Client: What stands out at this site on the Alphaproteobacteria glycosyl transferase family 28 C-terminal domain-containing protein?

Consultant: A tryptophan, which sits beside an arginine on a strand. Nearby loops carry an aspartate and a glutamate. Every structure and outcome here is computed, and none is measured.

Client: Here is the target: MILVTVGTQLPFDRLIRAVDAIAPQFDVPFFAQIGQGAYQPENMRWGATIPPSEFDDMMRDARLIVSHAGTGTFLTARRFGKPVVLFPRRAAFGEHRNDHQMATIGRLADIPGVIGAMDEADLAPALRQGLEQDMPAVSEDSDQRDAFLHALSDFMQTGKLAKAPS

The starting nanobody, numbered sequentially along its chain, is: DVQLVESGGGLVQAGGSLGLSCAASGTISNVKIMGWYRQAPGKQREMVATSLKNGGTYYADSAKGRFTISRDNAKNTVYLQMNSLKPEDTAVYYCNYWVNRGEGGGIDYWGQGTQVTVSS

Co-folded model of the target and the binder:
């Protein structure tokens, strides 16, 4: 399935509407976590939240994650070894107080399995590209994986690699 | 107490056809998504076909060109026409209804399953 998430604190109806409109073009079921959003999808399963007890299983079952361009969402997708399409909130649409998520996509753009979609028209091509990604299986060596994710998190906060990740 | 009941399963030779149907044994409203899933022995349940209320459909790669999903919204009934059946289509087939409950999201209803066996 394709998992669409917007977080729990801010609505993102522009993303949910845009993905709902293109969902019939894909031969994959969708699930949308709409959070505080008011738009109820017509072409996808959806819920306001994902219960914590179900979240890991939904992430493992996902072929692709589609979300707002938040650091936490990206790190979660990497933890589960999933490709991700990031769609930024825009201050011009009242979705955030600034355009910080645009900068987040700029920092993440060169990372394998990360696809930026800047506008609604970019979403269908981005989803097709994301479904074609080959991602390695999640490592059983949790210490090595956690060290890599920690170094990557530091890079996203500072823009600078403190140590070489493995 | 809504129960989904599949029918039309059975034994068929490779290259043959079967039609599955699913009906609800109670009053159900707001069914947005109807679908068919299957589970072969030792495998996870997988999507086979999905029918959206607005007429959109989509299929797993293994089903495309051979299987056709249809629905009757007035009867809350979903159908799966399976043609050119292969031994690898042998599985228990489940119907699934997803019902919108409003603000919190929806609920999945599952049938008990019907066995489809394709002999070589």
């Amino acid at each position: 399935m394709i998992l669409v998430t917007v977080g729990t604190q801010l609505p993102f109806d522009r993303l949910i509407r845009a993905v709902d409109a293109i969902a019939p073009q894909f031969d994959v079921p969708f699930f949308a976590q709409i959070g505080q959003g008011a738009y109820q999808p017509e072409n996808m399963r959806w819920g306001a939240t994902i219960p914590p007890s179900e979240f890991d299983d939904m992430m493992r079952d996902a072929r692709l994650i589609v979300s707002h361009a938040g650091t936490g969402t990206f790190l979660t997708a990497r933890r589960f070894g999933k490709p991700v399409v990031l769609f930024p909130r825009r201050a011009a649409f009242g979705e955030h107080r600034n355009d910080h998520q645009m900068a987040t996509i700029g920092r993440l753009a060169d990372i394998p399995g990360v696809i930026g979609a800047m506008d609604e028209a970019d979403l269908a091509p981005a989803l097709r590209q994301g479904l074609e990604q080959d991602m390695p299986a999640v490592s059983e060596d949790s210490d090595q994986r956690d060290a890599f994710l920690h170094a990557l998190s530091d890079f996203m906060q500072t823009g600078k690699l403190a140590k070489a990740p493995s | 107490d809504v129960q989904l009941v599949e029918s039309g399963g059975g034994l068929v030779q490779a290259g043959g056809s079967l039609g599955l149907s699913c009906a609800a044994s109670g009053t159900i409203s707001n069914v947005k998504i109807m679908g068919w899933y299957r589970q072969a022995p030792g495998k996870q349940r997988e999507m086979v076909a999905t029918s959206l209320k607005n007429g959109g459909t989509y299929y797993a790669d293994s089903a495309k060109g051979r299987f056709t999903i249809s629905r009757d919204n007035a009867k809350n009934t979903v159908y799966l026409q399976m043609n050119s059946l292969k031994p690898e289509d042998t599985a228990v087939y489940y119907c699934n209804y997803w019902v919108n409950r409003g603000e919190g999201g929806g609920i999945d209803y599952w049938g008990q399953g019907t066995q489809v066996t394709v002999s070589s």

What does K32N+I33R do in the binder's CDR1?

Consultant: It ranks lower than the start. The binder's K32 forms a salt bridge with target E42, while I33 rests against target M44 and R45. The variant has no reliable pose. Placing an arginine near R45 could cause repulsion, but this pair cannot separate the two mutations.

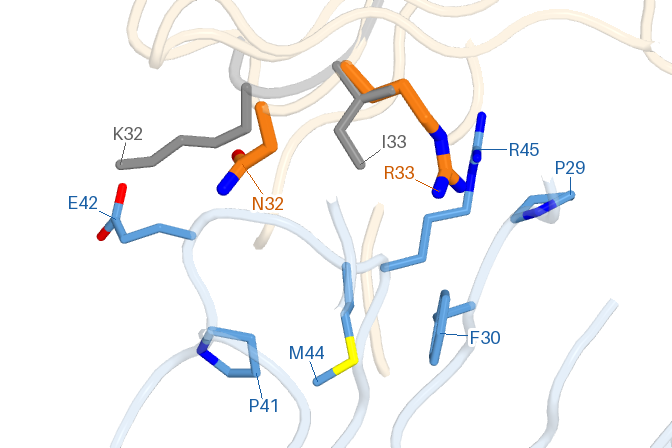
K32N+I33R overlaid on the earlier pose near E42, M44 and R45, with old side chains gray, new ones orange and target residues blue. Only one of the repeated predictions is pictured each time, with dashes for its possible hydrogen bonds; the text counts only contacts that most of the models share.

Client: And W98L, in CDR3?

Consultant: That is predicted to weaken binding. The binder's W98 lies against target R45 and W46, and with leucine the placement becomes uncertain. A broad aromatic ring probably suits those flat side chains better than a small, branched group.

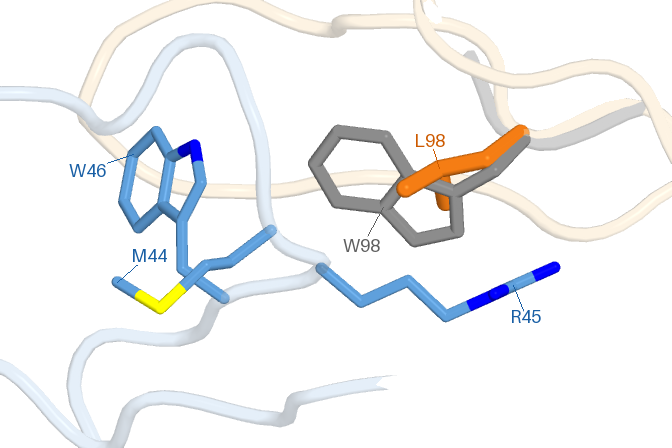
W98L overlaid on the earlier pose near target M44, R45 and W46.

Client: What about Y58F+G104D?

Consultant: It ranks about level with the start, which remains the current lead. In CDR2, F58 covers target D27, V28 and P29 as tyrosine does, suggesting the hydroxyl is dispensable. In CDR3, D104 keeps glycine's backbone hydrogen bond with target A48. Contacts appear with target P24, Q40 and W46, without a net gain.

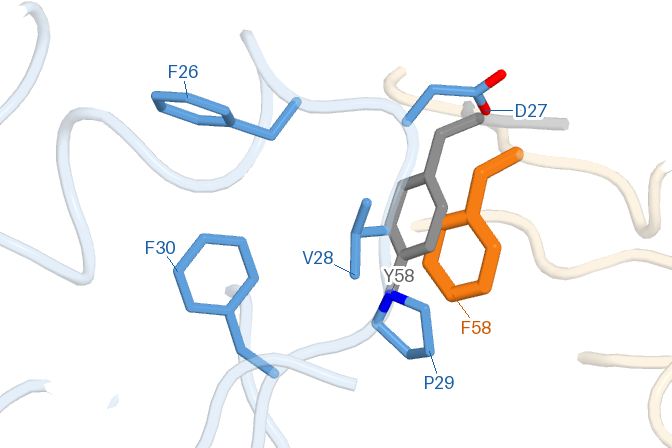
Y58F beside target D27, V28 and P29.

Client: Suppose it is Y58F+D108W instead?

Consultant: This variant is predicted to bind more weakly. The binder's D108, in CDR3, pairs with the positive charge of target R45. Tryptophan cannot make that salt bridge, and no dependable pose emerges. Since Y58F is tolerated in the previous pair, D108W is the likelier cause.

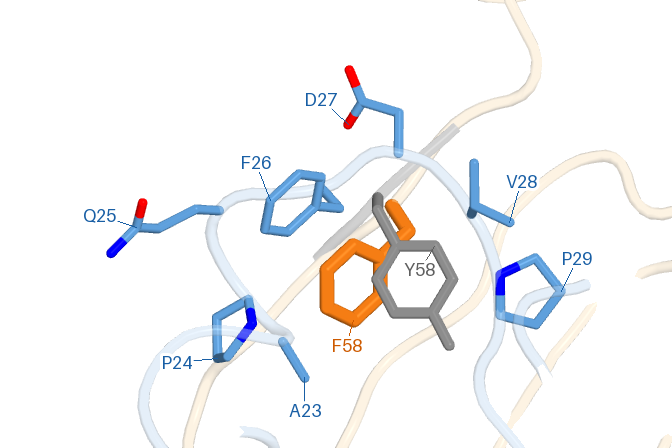
Y58F overlaid on the earlier pose near target D27, V28 and P29.

Client: How does N100H+G102F fare?

Consultant: It ranks lower. Both CDR3 positions only graze target Q40 and W46 in the current lead, and the variant's pose is unresolved. Two rings might crowd the loop, though such light contacts explain little.

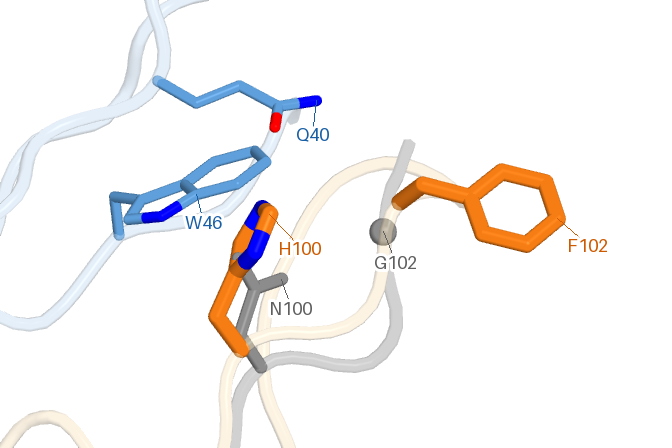
N100H+G102F near target Q40 and W46.

Client: In CDR2, what comes of L52Q+Y58F?

Consultant: The pair is predicted to weaken binding. The binder's L52 leans on target N43, and Y58 on the loop from D27 to P29. The variant cannot be placed with confidence. Suspicion falls on the polar glutamine, although it is not isolated.

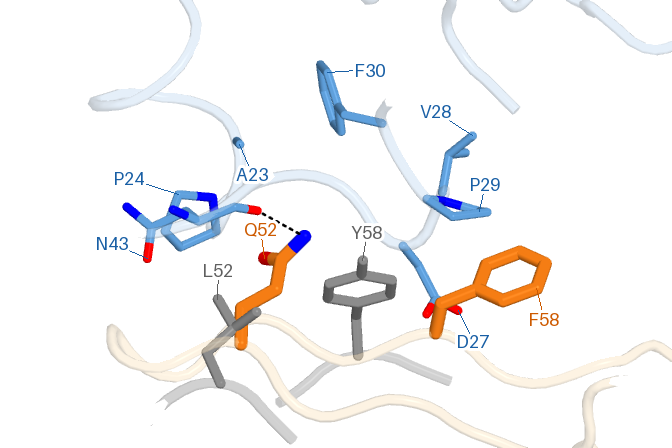
L52Q+Y58F near target D27, V28, P29 and N43.

Client: What happens with G106W?

Consultant: The design ranks lower. This CDR3 glycine just brushes target W46, and tryptophan leaves the pose in doubt. The loop may need glycine's flexibility, or lack room for a large ring.

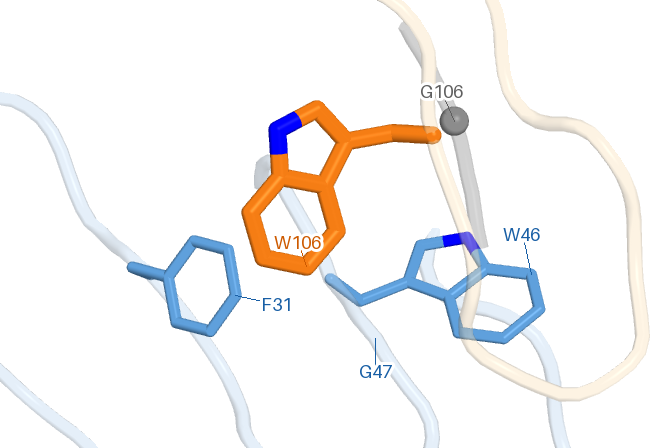
G106W overlaid on the earlier pose near target W46 and G47.

Client: And I33Y?

Consultant: It is predicted to bind more weakly. Isoleucine's fit against target M44 and R45 gives way to an uncertain pose. Together with the I33R variant, this suggests that CDR1 has little room there for a longer side chain.

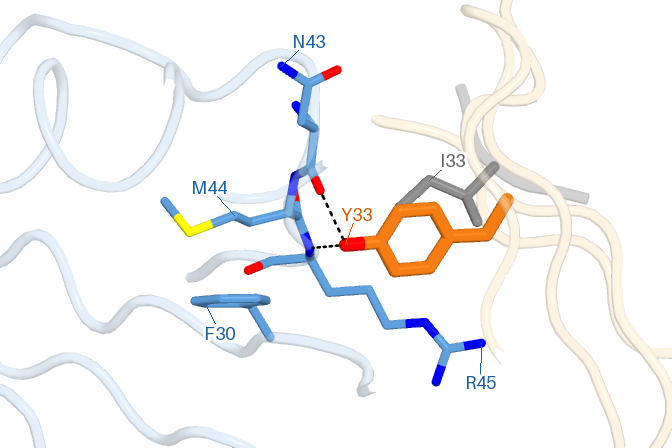
I33Y near target M44 and R45.

Client: What does K32N do alone?

Consultant: It ranks higher and becomes the current lead. The salt bridge with target E42 goes, leaving N32 in faint contact with P41 and E42, while binder L52 gains packing on target P24. The shorter side chain may let the binder settle differently. It also points to I33R as the problem in the earlier pair.

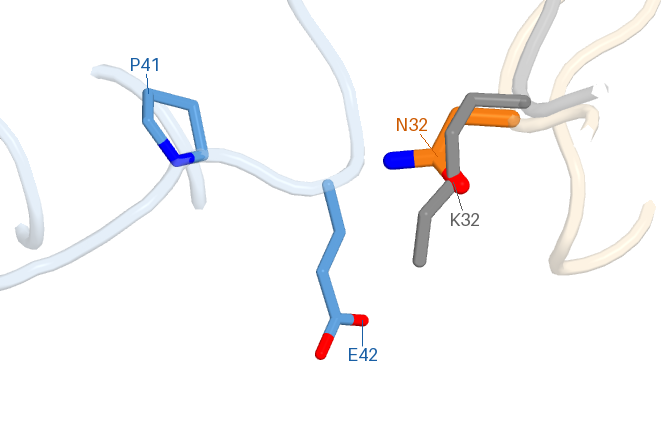
K32N beside target P41 and E42.

Client: Building on that, what about N54H+W98Q?

Consultant: That is predicted to weaken binding greatly. In the current lead, CDR2's N54 hydrogen-bonds to target N43, and W98 covers target R45 and W46. No trustworthy pose remains. Losing the aromatic ring fits the W98L result, but N54H may contribute.

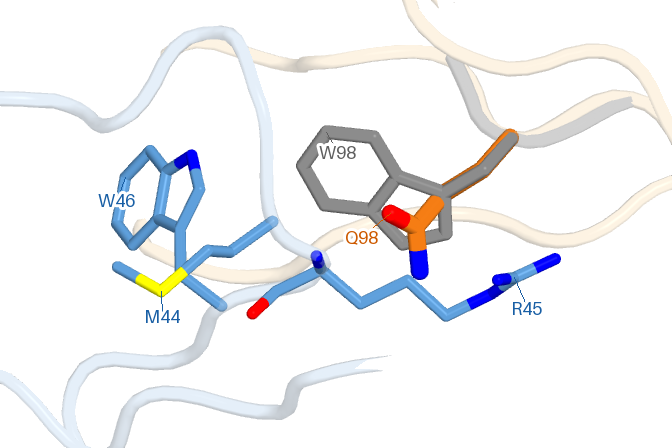
W98Q overlaid on the earlier pose near target R45 and W46.

Client: How about G56A+Y58N, both in CDR2?

Consultant: This variant is predicted to bind more tightly, so both mutations join K32N in the current lead. Y58 simply rests on target D27 and V28, whereas N58 hydrogen-bonds to D27 and to the backbones of P24 and F26. A56 skims P24, where glycine has no stable contact. Binder Y59 gains a backbone hydrogen bond to D27 and framework M47 meets P29, although N100 loses its bond to Q40. A small amide seems suited to this exposed backbone, but neither mutation is isolated.

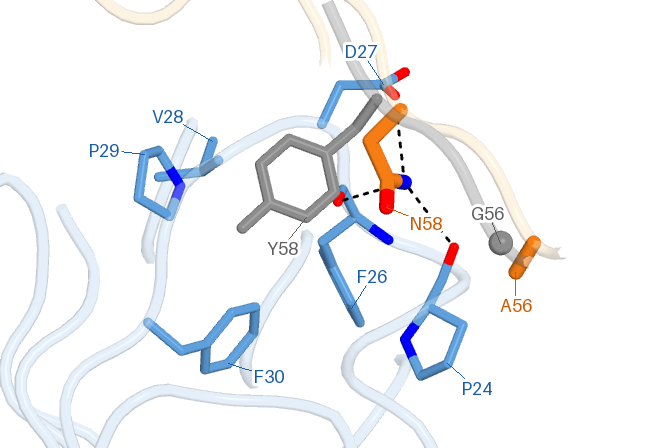
G56A+Y58N near target P24, F26, D27 and V28.

Client: What is the effect of L52A?

Consultant: It ranks far lower. Leucine spans target P24 and N43, while alanine hardly reaches E42 and N43. Binder N58 also loses its hydrogen bonds to P24 and D27, despite A56 settling against P24. In this version of CDR2, leucine may hold its neighbours in position.

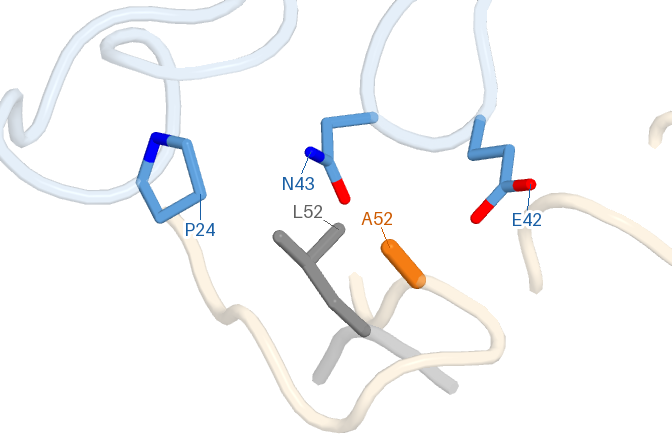
L52A near target P24, E42 and N43.

Client: And N100K, in CDR3?

Consultant: It is predicted to bind much more weakly. Lysine lies against target W46 just as asparagine does, so the local contact does not explain it. Farther away, binder N58 and Y59 lose their hydrogen bonds to target D27, and binder D61 comes near that same negative charge. The whole binder may be shifting.

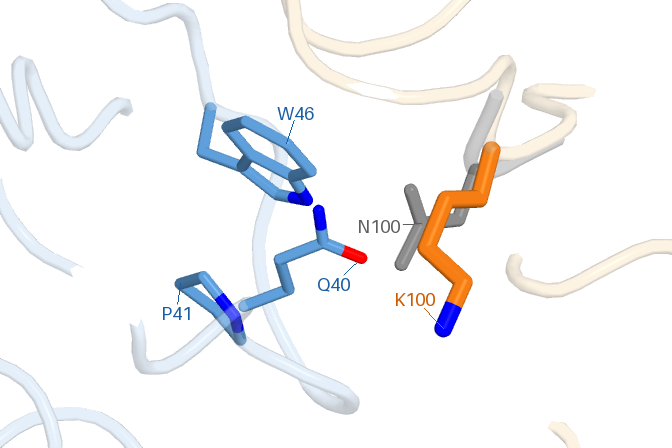
N100K near target Q40, P41 and W46.

Client: Where does I33F+E103R land?

Consultant: It ranks far lower than the current lead. F33 touches target N43 as well as M44, while CDR3's R103 loses glutamate's slight contact with Q40 and W46. Hydrogen bonds to N43 and Q40 appear elsewhere, but L52 leaves P24, N58 loses bonds to P24 and D27, and D61 again approaches D27. Bulk at binder position 33 is a plausible cause, though E103R could share the blame.

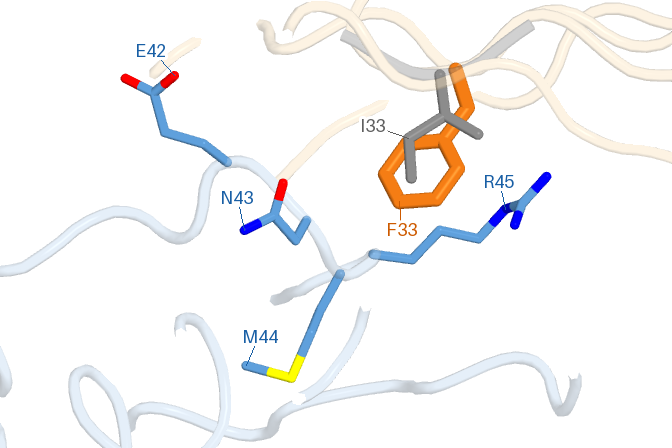
I33F near target N43, M44 and R45.

Client: What about L52A+N54G?

Consultant: The pair is predicted to strengthen binding and becomes the current lead. A52 keeps leucine's packing on target N43 but not P24. Where N54 only grazes N43, G54 makes a backbone-to-backbone hydrogen bond with E42. Binder N32 now bonds to the P41 backbone and rests on E42, and I33 regains R45. In exchange, M47 leaves P29 and N58 loses its bonds to P24 and F26. Since L52A alone ranks far lower, N54G makes the difference here, perhaps by letting CDR2 bend closer to the target. There is no variant with N54G alone.

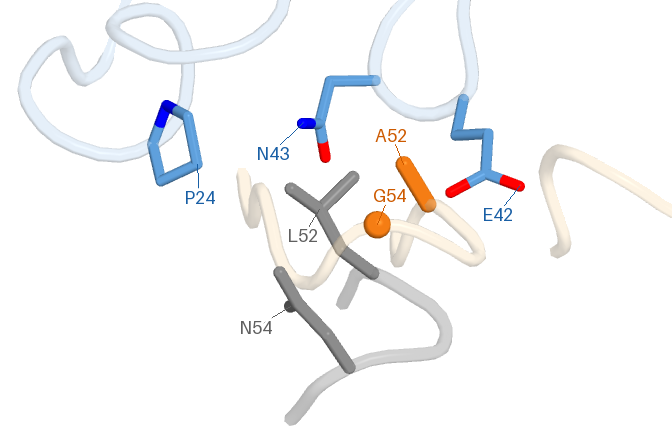
L52A+N54G near target P24, E42 and N43.

Client: Which design is best overall?

Consultant: K32N+L52A+N54G+G56A+Y58N, which ranks far higher than the start and has a confidently predicted interface. Its sequence is: DVQLVESGGGLVQAGGSLGLSCAASGTISNVNIMGWYRQAPGKQREMVATSAKGGATNYADSAKGRFTISRDNAKNTVYLQMNSLKPEDTAVYYCNYWVNRGEGGGIDYWGQGTQVTVSS

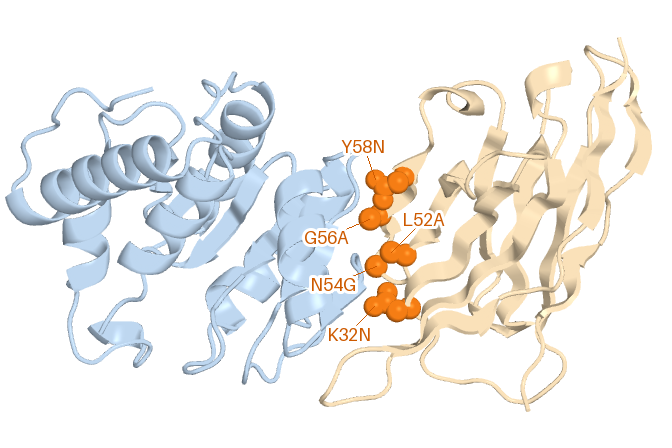
The final complex, with the target pale blue, the binder pale orange and side chains that differ from the start as orange spheres.

Client: So what does this target want from a binder?

Consultant: Around target R45 and W46, the predictions favor a broad aromatic at binder position 98, a compact hydrophobe at 33, and D108 for the salt bridge. Asparagines at 96 and 100 hydrogen-bond to R45 and W46 respectively, and the backbone at 104 bonds to A48.

Along the target's P41 to N43 loop, they favor small residues: asparagine at 32, and alanine at 52 together with glycine at 54. The CDR2 backbone bonds to E42 and N43, A56 sits against P24 and N43, and K53 pairs with E42. At the target's D27 to P29 loop, N58 bonds to the V28 backbone, while Y59's backbone and framework K64 engage D27.

The predictions argue against bulk at binder positions 33 and 106, giving up W98, lysine at 100, and shrinking 52 without the accompanying glycine. Removing D108's charge or bringing an acidic residue near target D27 also appears unfavorable.